The target was the putative antitoxin of a toxin-antitoxin system, YdaS/YdaT, from Giesbergeria.

Target (residues unprefixed): MNPIPIEARRELAKKSGIGDDYLYQVLTRRKPASLELCINLERESQRAITCEDLRPDIDWAYLRGTAKATTTEQGAGHA

Starting antibody Fv (heavy chain H:, light chain L:, each numbered sequentially): VH: EVQLQQSGAELVKPGASVKLSCTASGFTITNFHMHWVKQRPEKGLEWIGRINPKDGITKYDPKFQDKATITADTSSNTAYLQLSSLTSEDTAVYYCAGSVLRAMWYWGQGTTLTVSS VL: DIQMTQSPASLSASVGETVTITCRASGNIKDELAWYQQKQGKSPQLLVYNANTLLDGVPSRFSGSGSGTQYSLKINSLQPEDFGSYYCQHGDDSSWTFGGGTKLEIK

Backbone model:
């Protein structure tokens, strides 16, 4: 399933300097995005696609300076 | 089969409020910014505002800042437009639209709002 | 905020003619401009994005061009189904603006 229109995906891939088929695989979670690609996709999509969407395994909140502390989140983060 | 399905026509009295809905199927609204656009009879398109459903952040045209409230419910894949203190100037067709790459790729069928005494 | 001035407001032309609709921005919009067609009684539909890129399925008689502050939509060899209204649009992170529209009538 395409998360965005195919033409928009092609344009986003072009703006991000990657192949369209590779972007499809990244958006459908078939391949992991590099950190640089995450940033490029977020910028070029005006946050319609975010780093958090693409790499939920990375602590983006810490990097952005927006981390919030919770007991549950803090405990999960240490595992 | 991508679709934005908008709620049905509304006939309301001046001074009331109304909440219009726009439900997506075939895609998730979290991959788009969701917009509302006004079109008065025989007039052009006016941008009201948009929401990014991922973070809830809204932007509005200044003309609509005190008139419109845009919300989204990601669990129901639905965006909403609430219009308050209705007057005859609010009589129009209202479209929702989904954008990516600074263009509106998907459009709803429009909802006709009539404000009449 | 960017203002979009679209001209002409209405246009009457015969089948087979070539028409051009223009849109002028109040500042440089760096090709971040889209064109929409709205047929009578229907929702707008995207025709062109990024100033000059046609959506798949849009007939090749349509073309977008321009740069900086001046943009155009050209329709070659006008067909009866091209009748309707056309709008340009610019959007950035904070605001989105449509041109005033052009009503294209077929003689």
């Amino acid at each position: 399933m395409n998360p965005i229109p195919i033409e928009a995906r092609r344009e986003l891939a072009k703006k991000s300097g990657i192949g369209d088929d590779y972007l499809y695989q990244v958006l459908t979670r078939r391949k992991p995005a590099s950190l640089e690609l995450c940033i490029n996709l977020e910028r070029e999509s005006q946050r319609a696609i975010t780093c958090e969407d693409l790499r939920p395994d990375i602590d983006w909140a810490y990097l952005r300076g927006t981390a919030k502390a919770t007991t549950t989140e803090q405990g999960a983060g240490h595992a | 089969e991508v679709q934005l399905q908008q709620s049905g026509a509304e006939l309301v009295k001046p001074g009331a409020s109304v909440k219009l809905s726009c439900t997506a199927s075939g895609f998730t609204i979290t991959n788009f910014h969701m917009h509302w656009v006004k079109q008065r009879p025989e007039k052009g398109l006016e941008w009201i505002g948009r929401i990014n459903p991922k973070d809830g952040i809204t932007k509005y045209d200044p003309k609509f800042q005190d008139k419109a409230t845009i919300t989204a419910d990601t669990s129901s894949n639905t965006a909403y437009l609430q219009l308050s203190s209705l007057t005859s100037e609010d009589t129009a067709v209202y479209y929702c639209a989904g954008s990516v790459l600074r263009a509106m790729w998907y459009w709803g069928q429009g909802t006709t709002l009539t404000v009449s005494s | 905020d960017i203002q979009m001035t679209q001209s002409p407001a209405s246009l009457s032309a015969s089948v087979g003619e070539t028409v051009t609709i223009t849109c002028r921005a109040s500042g440089n919009i760096k090709d971040e401009l889209a064109w929409y067609q709205q047929k009578q009684g229907k929702s707008p539909q995207l025709l062109v994005y990024n100033a000059n890129t046609l959506l798949d399925g849009v007939p090749s008689r349509f073309s977008g061009s321009g740069s900086g502050t001046q943009y155009s939509l050209k329709i070659n060899s006008l067909q009866p189904e091209d009748f309707g209204s056309y709008y340009c649009q610019h959007g950035d992170d904070s605001s989105w603006t449509f041109g005033g529209g052009t009503k294209l009538e077929i003689k």

All structures and outcomes were computed predictions, untested by experiment.

With H:N52D/H:D55F, the binder was predicted to fall far short of the starting design, the initial reference. In CDR-H2, H:Asn52 had hydrogen-bonded to the backbone of target Arg47, and H:Asp55 had formed a salt bridge with its side chain, which phenylalanine cannot do. The variant could not be placed reliably, leaving the cause unresolved.

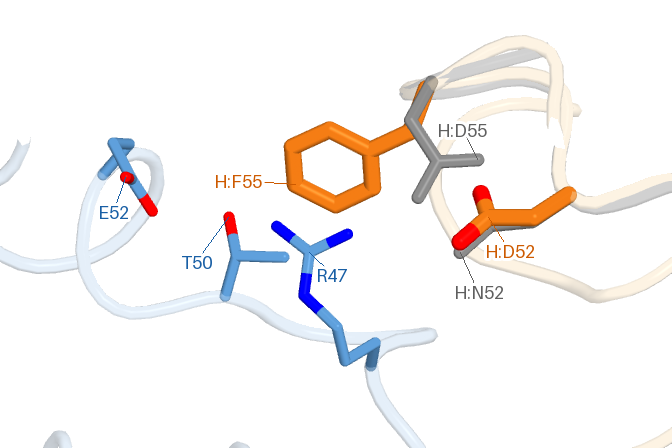
H:N52D/H:D55F overlaid on the earlier pose, with old side chains in gray, new ones in orange, and target Arg47, Thr50 and Glu52 in blue. Dashes in these pictures mark polar contacts in a single prediction; the description keeps to bonds found in a majority of the models.

For H:F32Y/H:L101F, predicted affinity fell sharply. H:Phe32 in CDR-H1 had rested against Ile4 and Pro5, and H:Leu101 in CDR-H3 against helical Ala8, Glu11 and Leu12. No dependable complex emerged, although either enlarged side chain may have crowded its site.

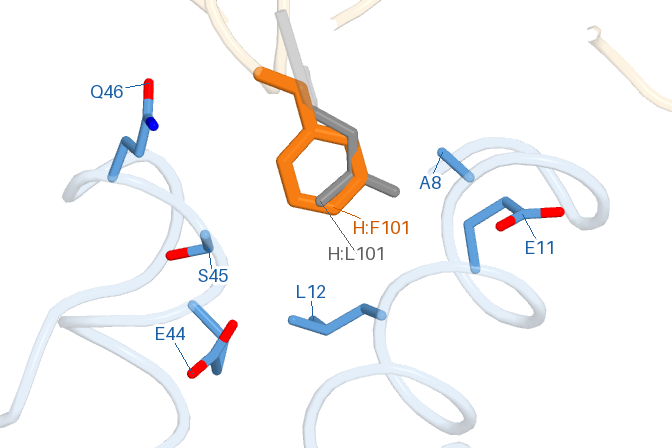
H:L101F with target Ala8, Glu11, Leu12 and Ser45.

Modelled binding after H:N52Y/L:D56Y was worse than that of the reference. H:Tyr52 kept the Arg47 backbone bond and added packing. In CDR-L2, L:Tyr56 still touched Glu7 but lacked the aspartate's backbone bond to it and salt bridge to Arg10. Hydrogen bonds to Pro3 and Ala48 also disappeared, so polar losses may have outweighed the added packing.

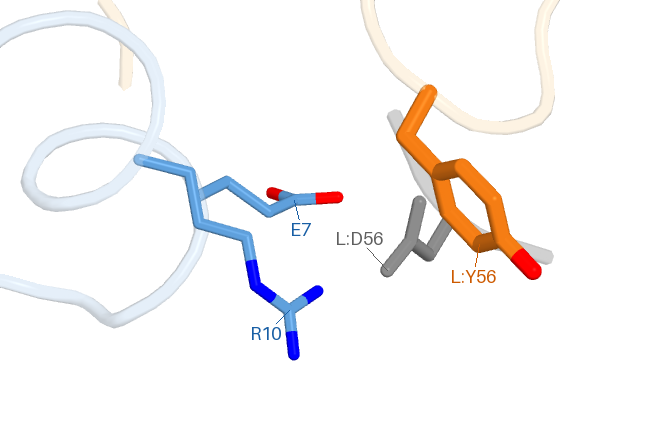
L:D56Y with target Glu7 and Arg10.

H:L101Y/L:N50A left a weaker predicted binder, with no reliable pose. Tyrosine put a larger, polar ring where leucine had met Ala8, Glu11 and Leu12, while alanine removed the CDR-L2 amide that had hydrogen-bonded to Glu11. Either could have been responsible.

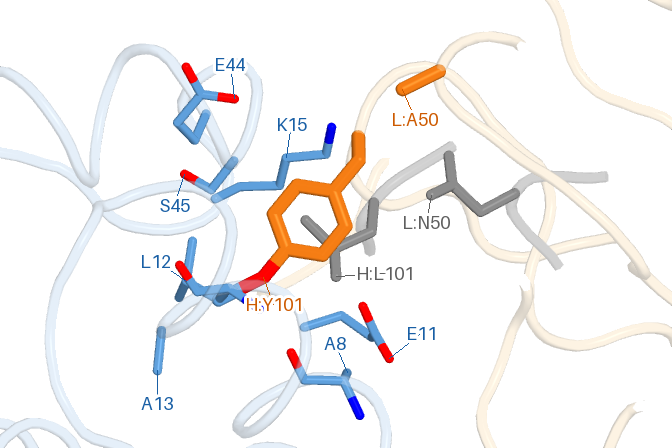
H:L101Y/L:N50A with target Ala8, Glu11, Leu12 and Lys15.

The effect of H:V100L/H:W105Y was to boost predicted binding, and this variant became the reference. In CDR-H3, H:Val100 had only grazed the target, whereas the longer H:Leu100 packed against Ile4 and Ala8. H:Tyr105 retained tryptophan's contacts with Pro5 and Ala8 but not Glu7, which L:Leu55 now met. Better hydrophobic filling was a plausible cause, although neither substitution was tested alone.

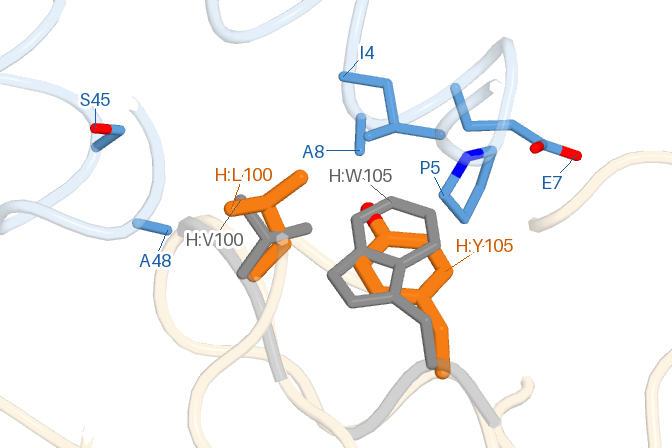
H:V100L/H:W105Y with target Ile4, Pro5, Glu7 and Ala8.

Carrying H:L100F/H:R102Y, the binder was expected to track the reference closely. H:Phe100 additionally reached Leu12, Ala48 and Ile49, and H:Tyr102 replaced a positive charge near Lys15 with a hydrogen bond and packing at Gln46. H:Leu101 exchanged Ala8 for Lys15 and Ser45. The broader contact brought no evident advantage, and the variant was not kept.

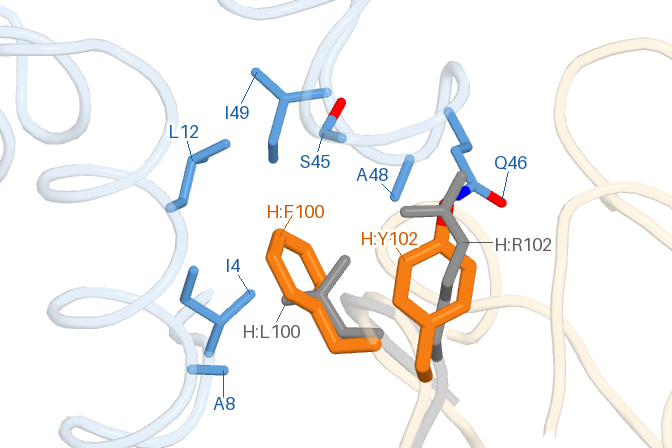
H:L100F/H:R102Y with target Ile4, Leu12, Gln46 and Ile49.

For H:L100V/L:D93Y, computed affinity fell. The restored valine still contacted Ile4 and Ala8, while L:Tyr93 in CDR-L3 lay against Gln46 without the aspartate's hydrogen bond. Looser filling by valine or the bulk of tyrosine may have contributed.

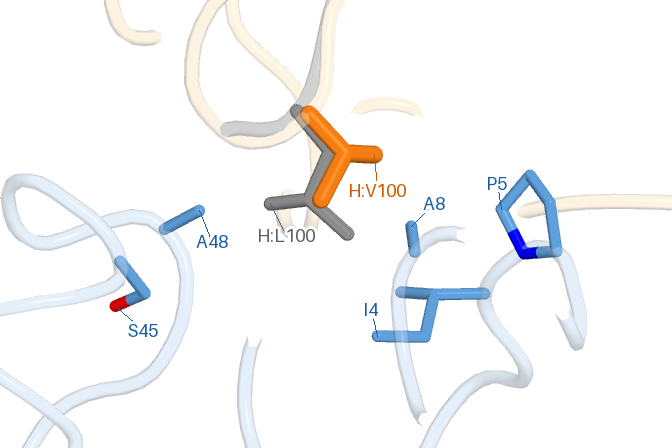
H:L100V with target Ile4, Pro5 and Ala8.

Predicted binding after H:K54N/H:L101Y was far worse, and the pose was uncertain. H:Lys54 in CDR-H2 had bonded to the Ala48 backbone, touched Thr50 and paired with Asp53, a salt bridge unavailable to neutral asparagine. This loss may have compounded a poor fit of H:Tyr101 against the helix.

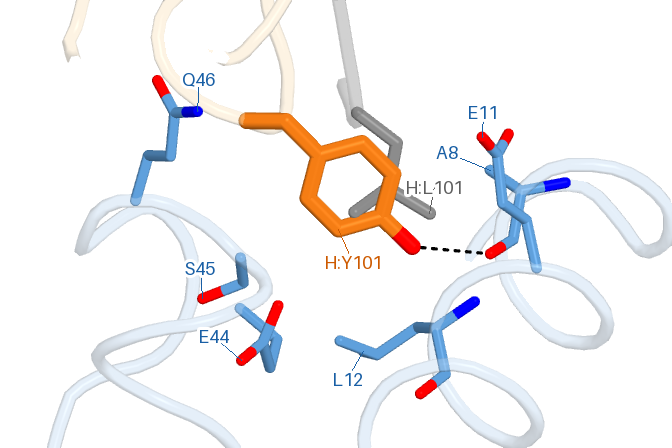
H:L101Y with target Ala8, Glu11, Leu12 and Gln46.

H:N52G/L:Y49I gave an equally good binder in the prediction and was not retained. Framework residue L:Ile49 contacted Glu7 as tyrosine had. Glycine gave up the Arg47 backbone bond, and the H:Asp55 salt bridge also vanished. New CDR-H1 hydrogen bonds to Asn2 and Ala48 may have compensated, or the Arg47 contacts may have mattered little.

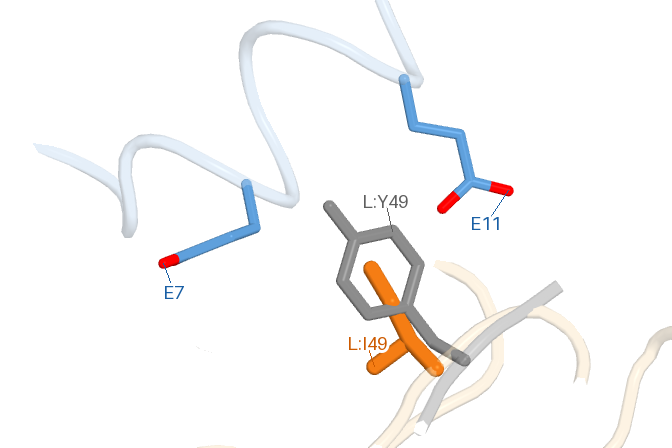
L:Y49I with target Glu7 and Glu11.

H:R102H/L:T53K strengthened modelled binding and was carried forward. H:Arg102 had sat near the positive Lys15, whereas the smaller, mostly neutral histidine only brushed Lys15 and Gln46, possibly easing repulsion. However, L:Lys53 replaced a noncontacting CDR-L2 threonine with a like charge near Lys14, and the Arg10 salt bridge and L:Asp93 hydrogen bond were lost. The contacts therefore explained the gain poorly.

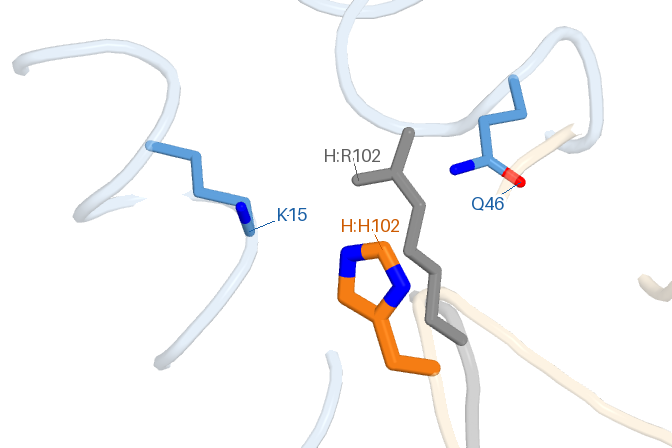
H:R102H with target Lys15 and Gln46.

With H:Y105L/L:N50R, the binder was predicted to underperform the new reference badly. H:Tyr105 had covered Pro5 and Ala8, and L:Asn50 had bonded to and packed against Glu11. Without a trustworthy pose, loss of the ring could not be distinguished from crowding by arginine.

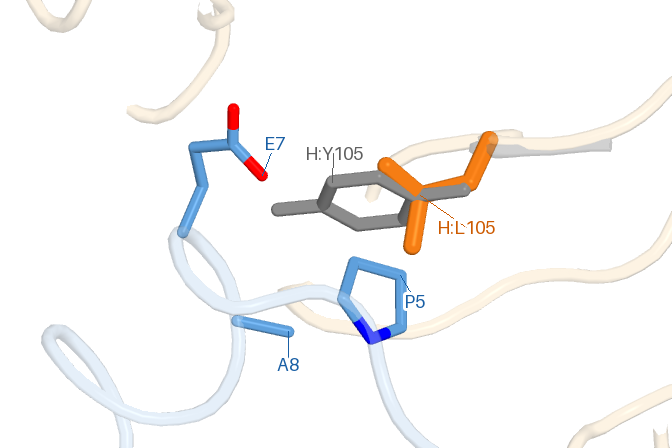
H:Y105L overlaid on the earlier pose, with target Pro5, Glu7 and Ala8.

For L:Y49W/L:D93F, expected affinity dropped steeply. L:Trp49 preserved contact with Glu7 and Glu11, and L:Phe93 packed against Gln46, which aspartate had by then scarcely reached. H:Leu101 lost Ala8, hinting that the larger rings disturbed the fit, but the contacts did not account for so large a drop.

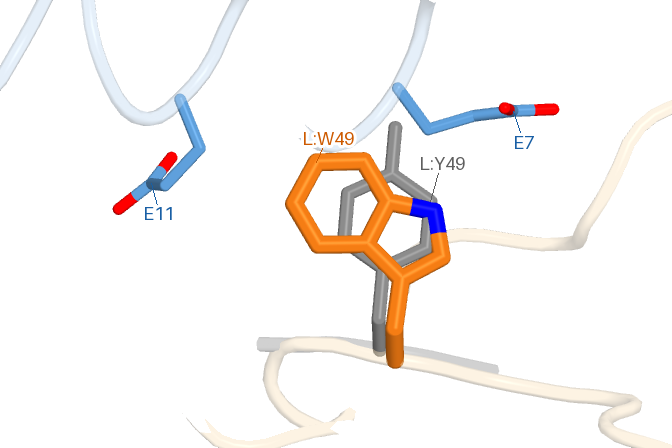
L:Y49W with target Glu7 and Glu11.

Computed binding after H:N31D/H:Y105R was much poorer, with no credible placement. H:Asn31 in CDR-H1 had only skimmed Pro3, Ile4 and Ala48, while H:Tyr105 had lain against Pro5 and Ala8. Both substitutions introduced charge beside nonpolar residues, a likely mismatch.

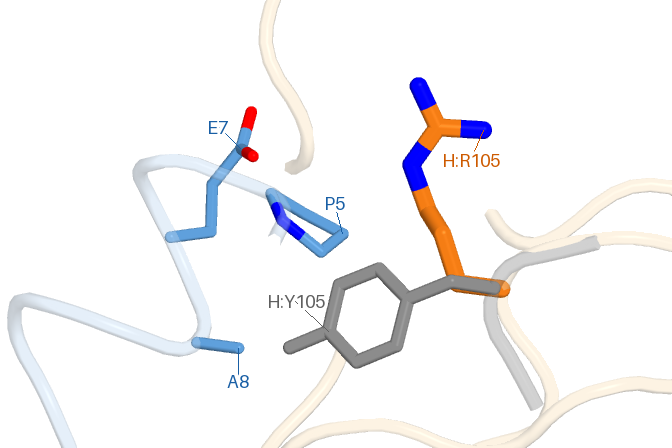
H:Y105R overlaid on the earlier pose, with target Pro5, Glu7 and Ala8.

H:S99A/L:D56S produced a stronger predicted binder, which became the reference. Neither serine nor alanine at H:99 in CDR-H3 contacted the target consistently. L:Ser56 kept its backbone hydrogen bond to Glu7, added one through its hydroxyl, and removed a negative charge beside that glutamate. This offered the likelier explanation, although an indirect effect of H:Ala99 remained possible.

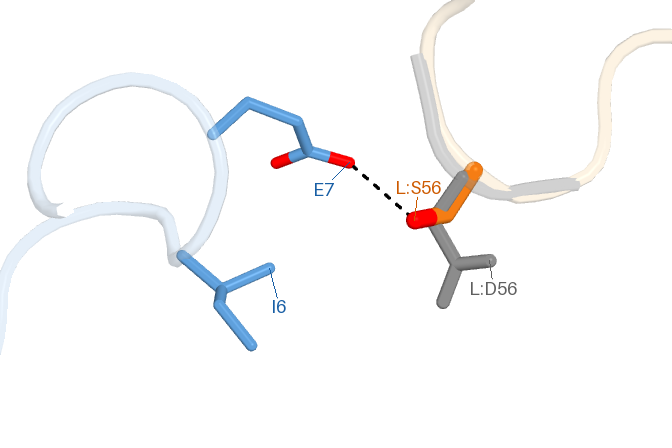
L:D56S with target Ile6 and Glu7.

The net effect of H:L101I/L:Y49F was to reduce predicted binding. H:Ile101 kept leucine's partners and added Lys15, while L:Phe49 touched Glu11 as well as Glu7. These gains did not explain the decline, which may have reflected isoleucine's different branching or the missing tyrosine hydroxyl.

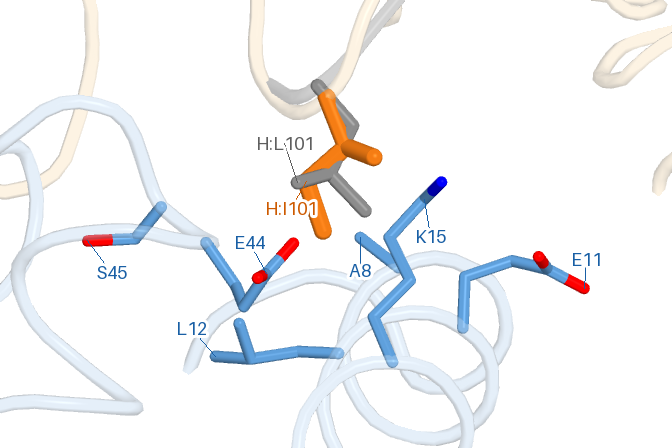
H:L101I with target Ala8, Glu11, Leu12 and Lys15.

With L:L55V/L:D93S, the binder was expected to roughly match the reference, which stayed in place. The shorter side chains largely withdrew from Glu7 and Gln46, respectively, while H:Tyr105 picked up Glu7. The lost packing appeared minor or replaceable.

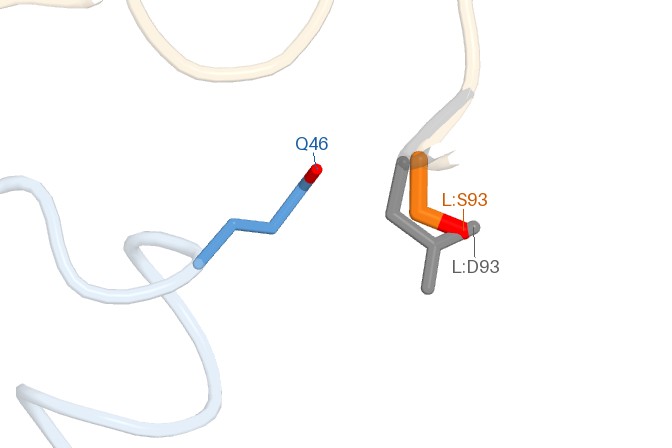
L:D93S with target Gln46.

For H:L100F/L:D93S, predicted affinity stayed about level, and the variant was not adopted. Phenylalanine again extended beyond Ile4 and Ala8 to Leu12, Ala48 and Ile49, while serine hardly reached Gln46. H:Leu101 again traded Ala8 for Lys15 and Ser45, suggesting that the ring redistributed packing without improving it.

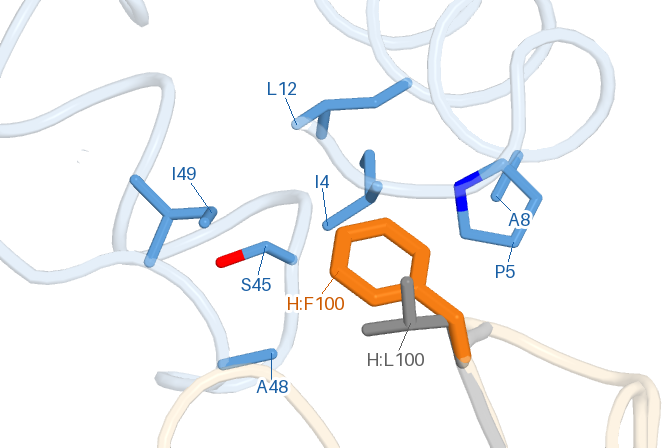
H:L100F with target Ile4, Ala8, Leu12, Ala48 and Ile49.

The best design combined H:V100L/H:W105Y, H:R102H/L:T53K and H:S99A/L:D56S. It was predicted to bind far better than the start, with moderate confidence in its interface.

Final design: VH: EVQLQQSGAELVKPGASVKLSCTASGFTITNFHMHWVKQRPEKGLEWIGRINPKDGITKYDPKFQDKATITADTSSNTAYLQLSSLTSEDTAVYYCAGALLHAMYYWGQGTTLTVSS VL: DIQMTQSPASLSASVGETVTITCRASGNIKDELAWYQQKQGKSPQLLVYNANKLLSGVPSRFSGSGSGTQYSLKINSLQPEDFGSYYCQHGDDSSWTFGGGTKLEIK

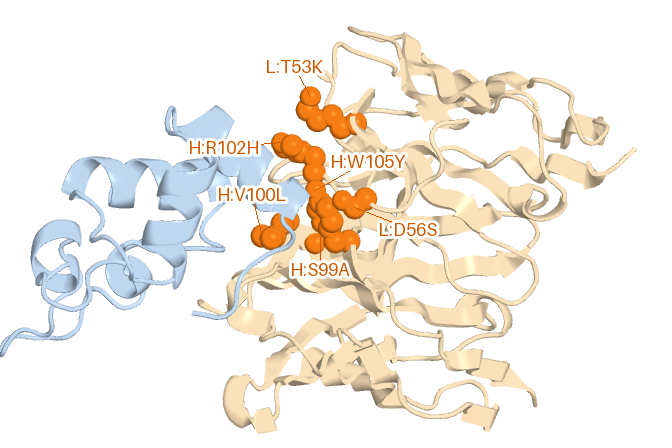
The final complex, with the target in pale blue, the binder in pale orange and side chains changed from the start as orange spheres.

Overall, the predictions favored a hydrophobic CDR-H3 against target Ile4, Pro5, Ala8 and Leu12, with leucine or phenylalanine at H:100, leucine at H:101 and tyrosine at H:105. Around it, they favored H:Lys54 opposite Asp53, a small neutral hydrogen-bond donor at L:56 beside Glu7, L:Asn50 beside Glu11, and H:His102 together with L:Lys53. Predicted binding was weaker in every variant that replaced H:Leu101, removed the ring at H:105 or placed an aromatic residue at L:93, and extra contact alone did not ensure a gain. Because all substitutions were made in pairs, these single-position preferences remained inferences.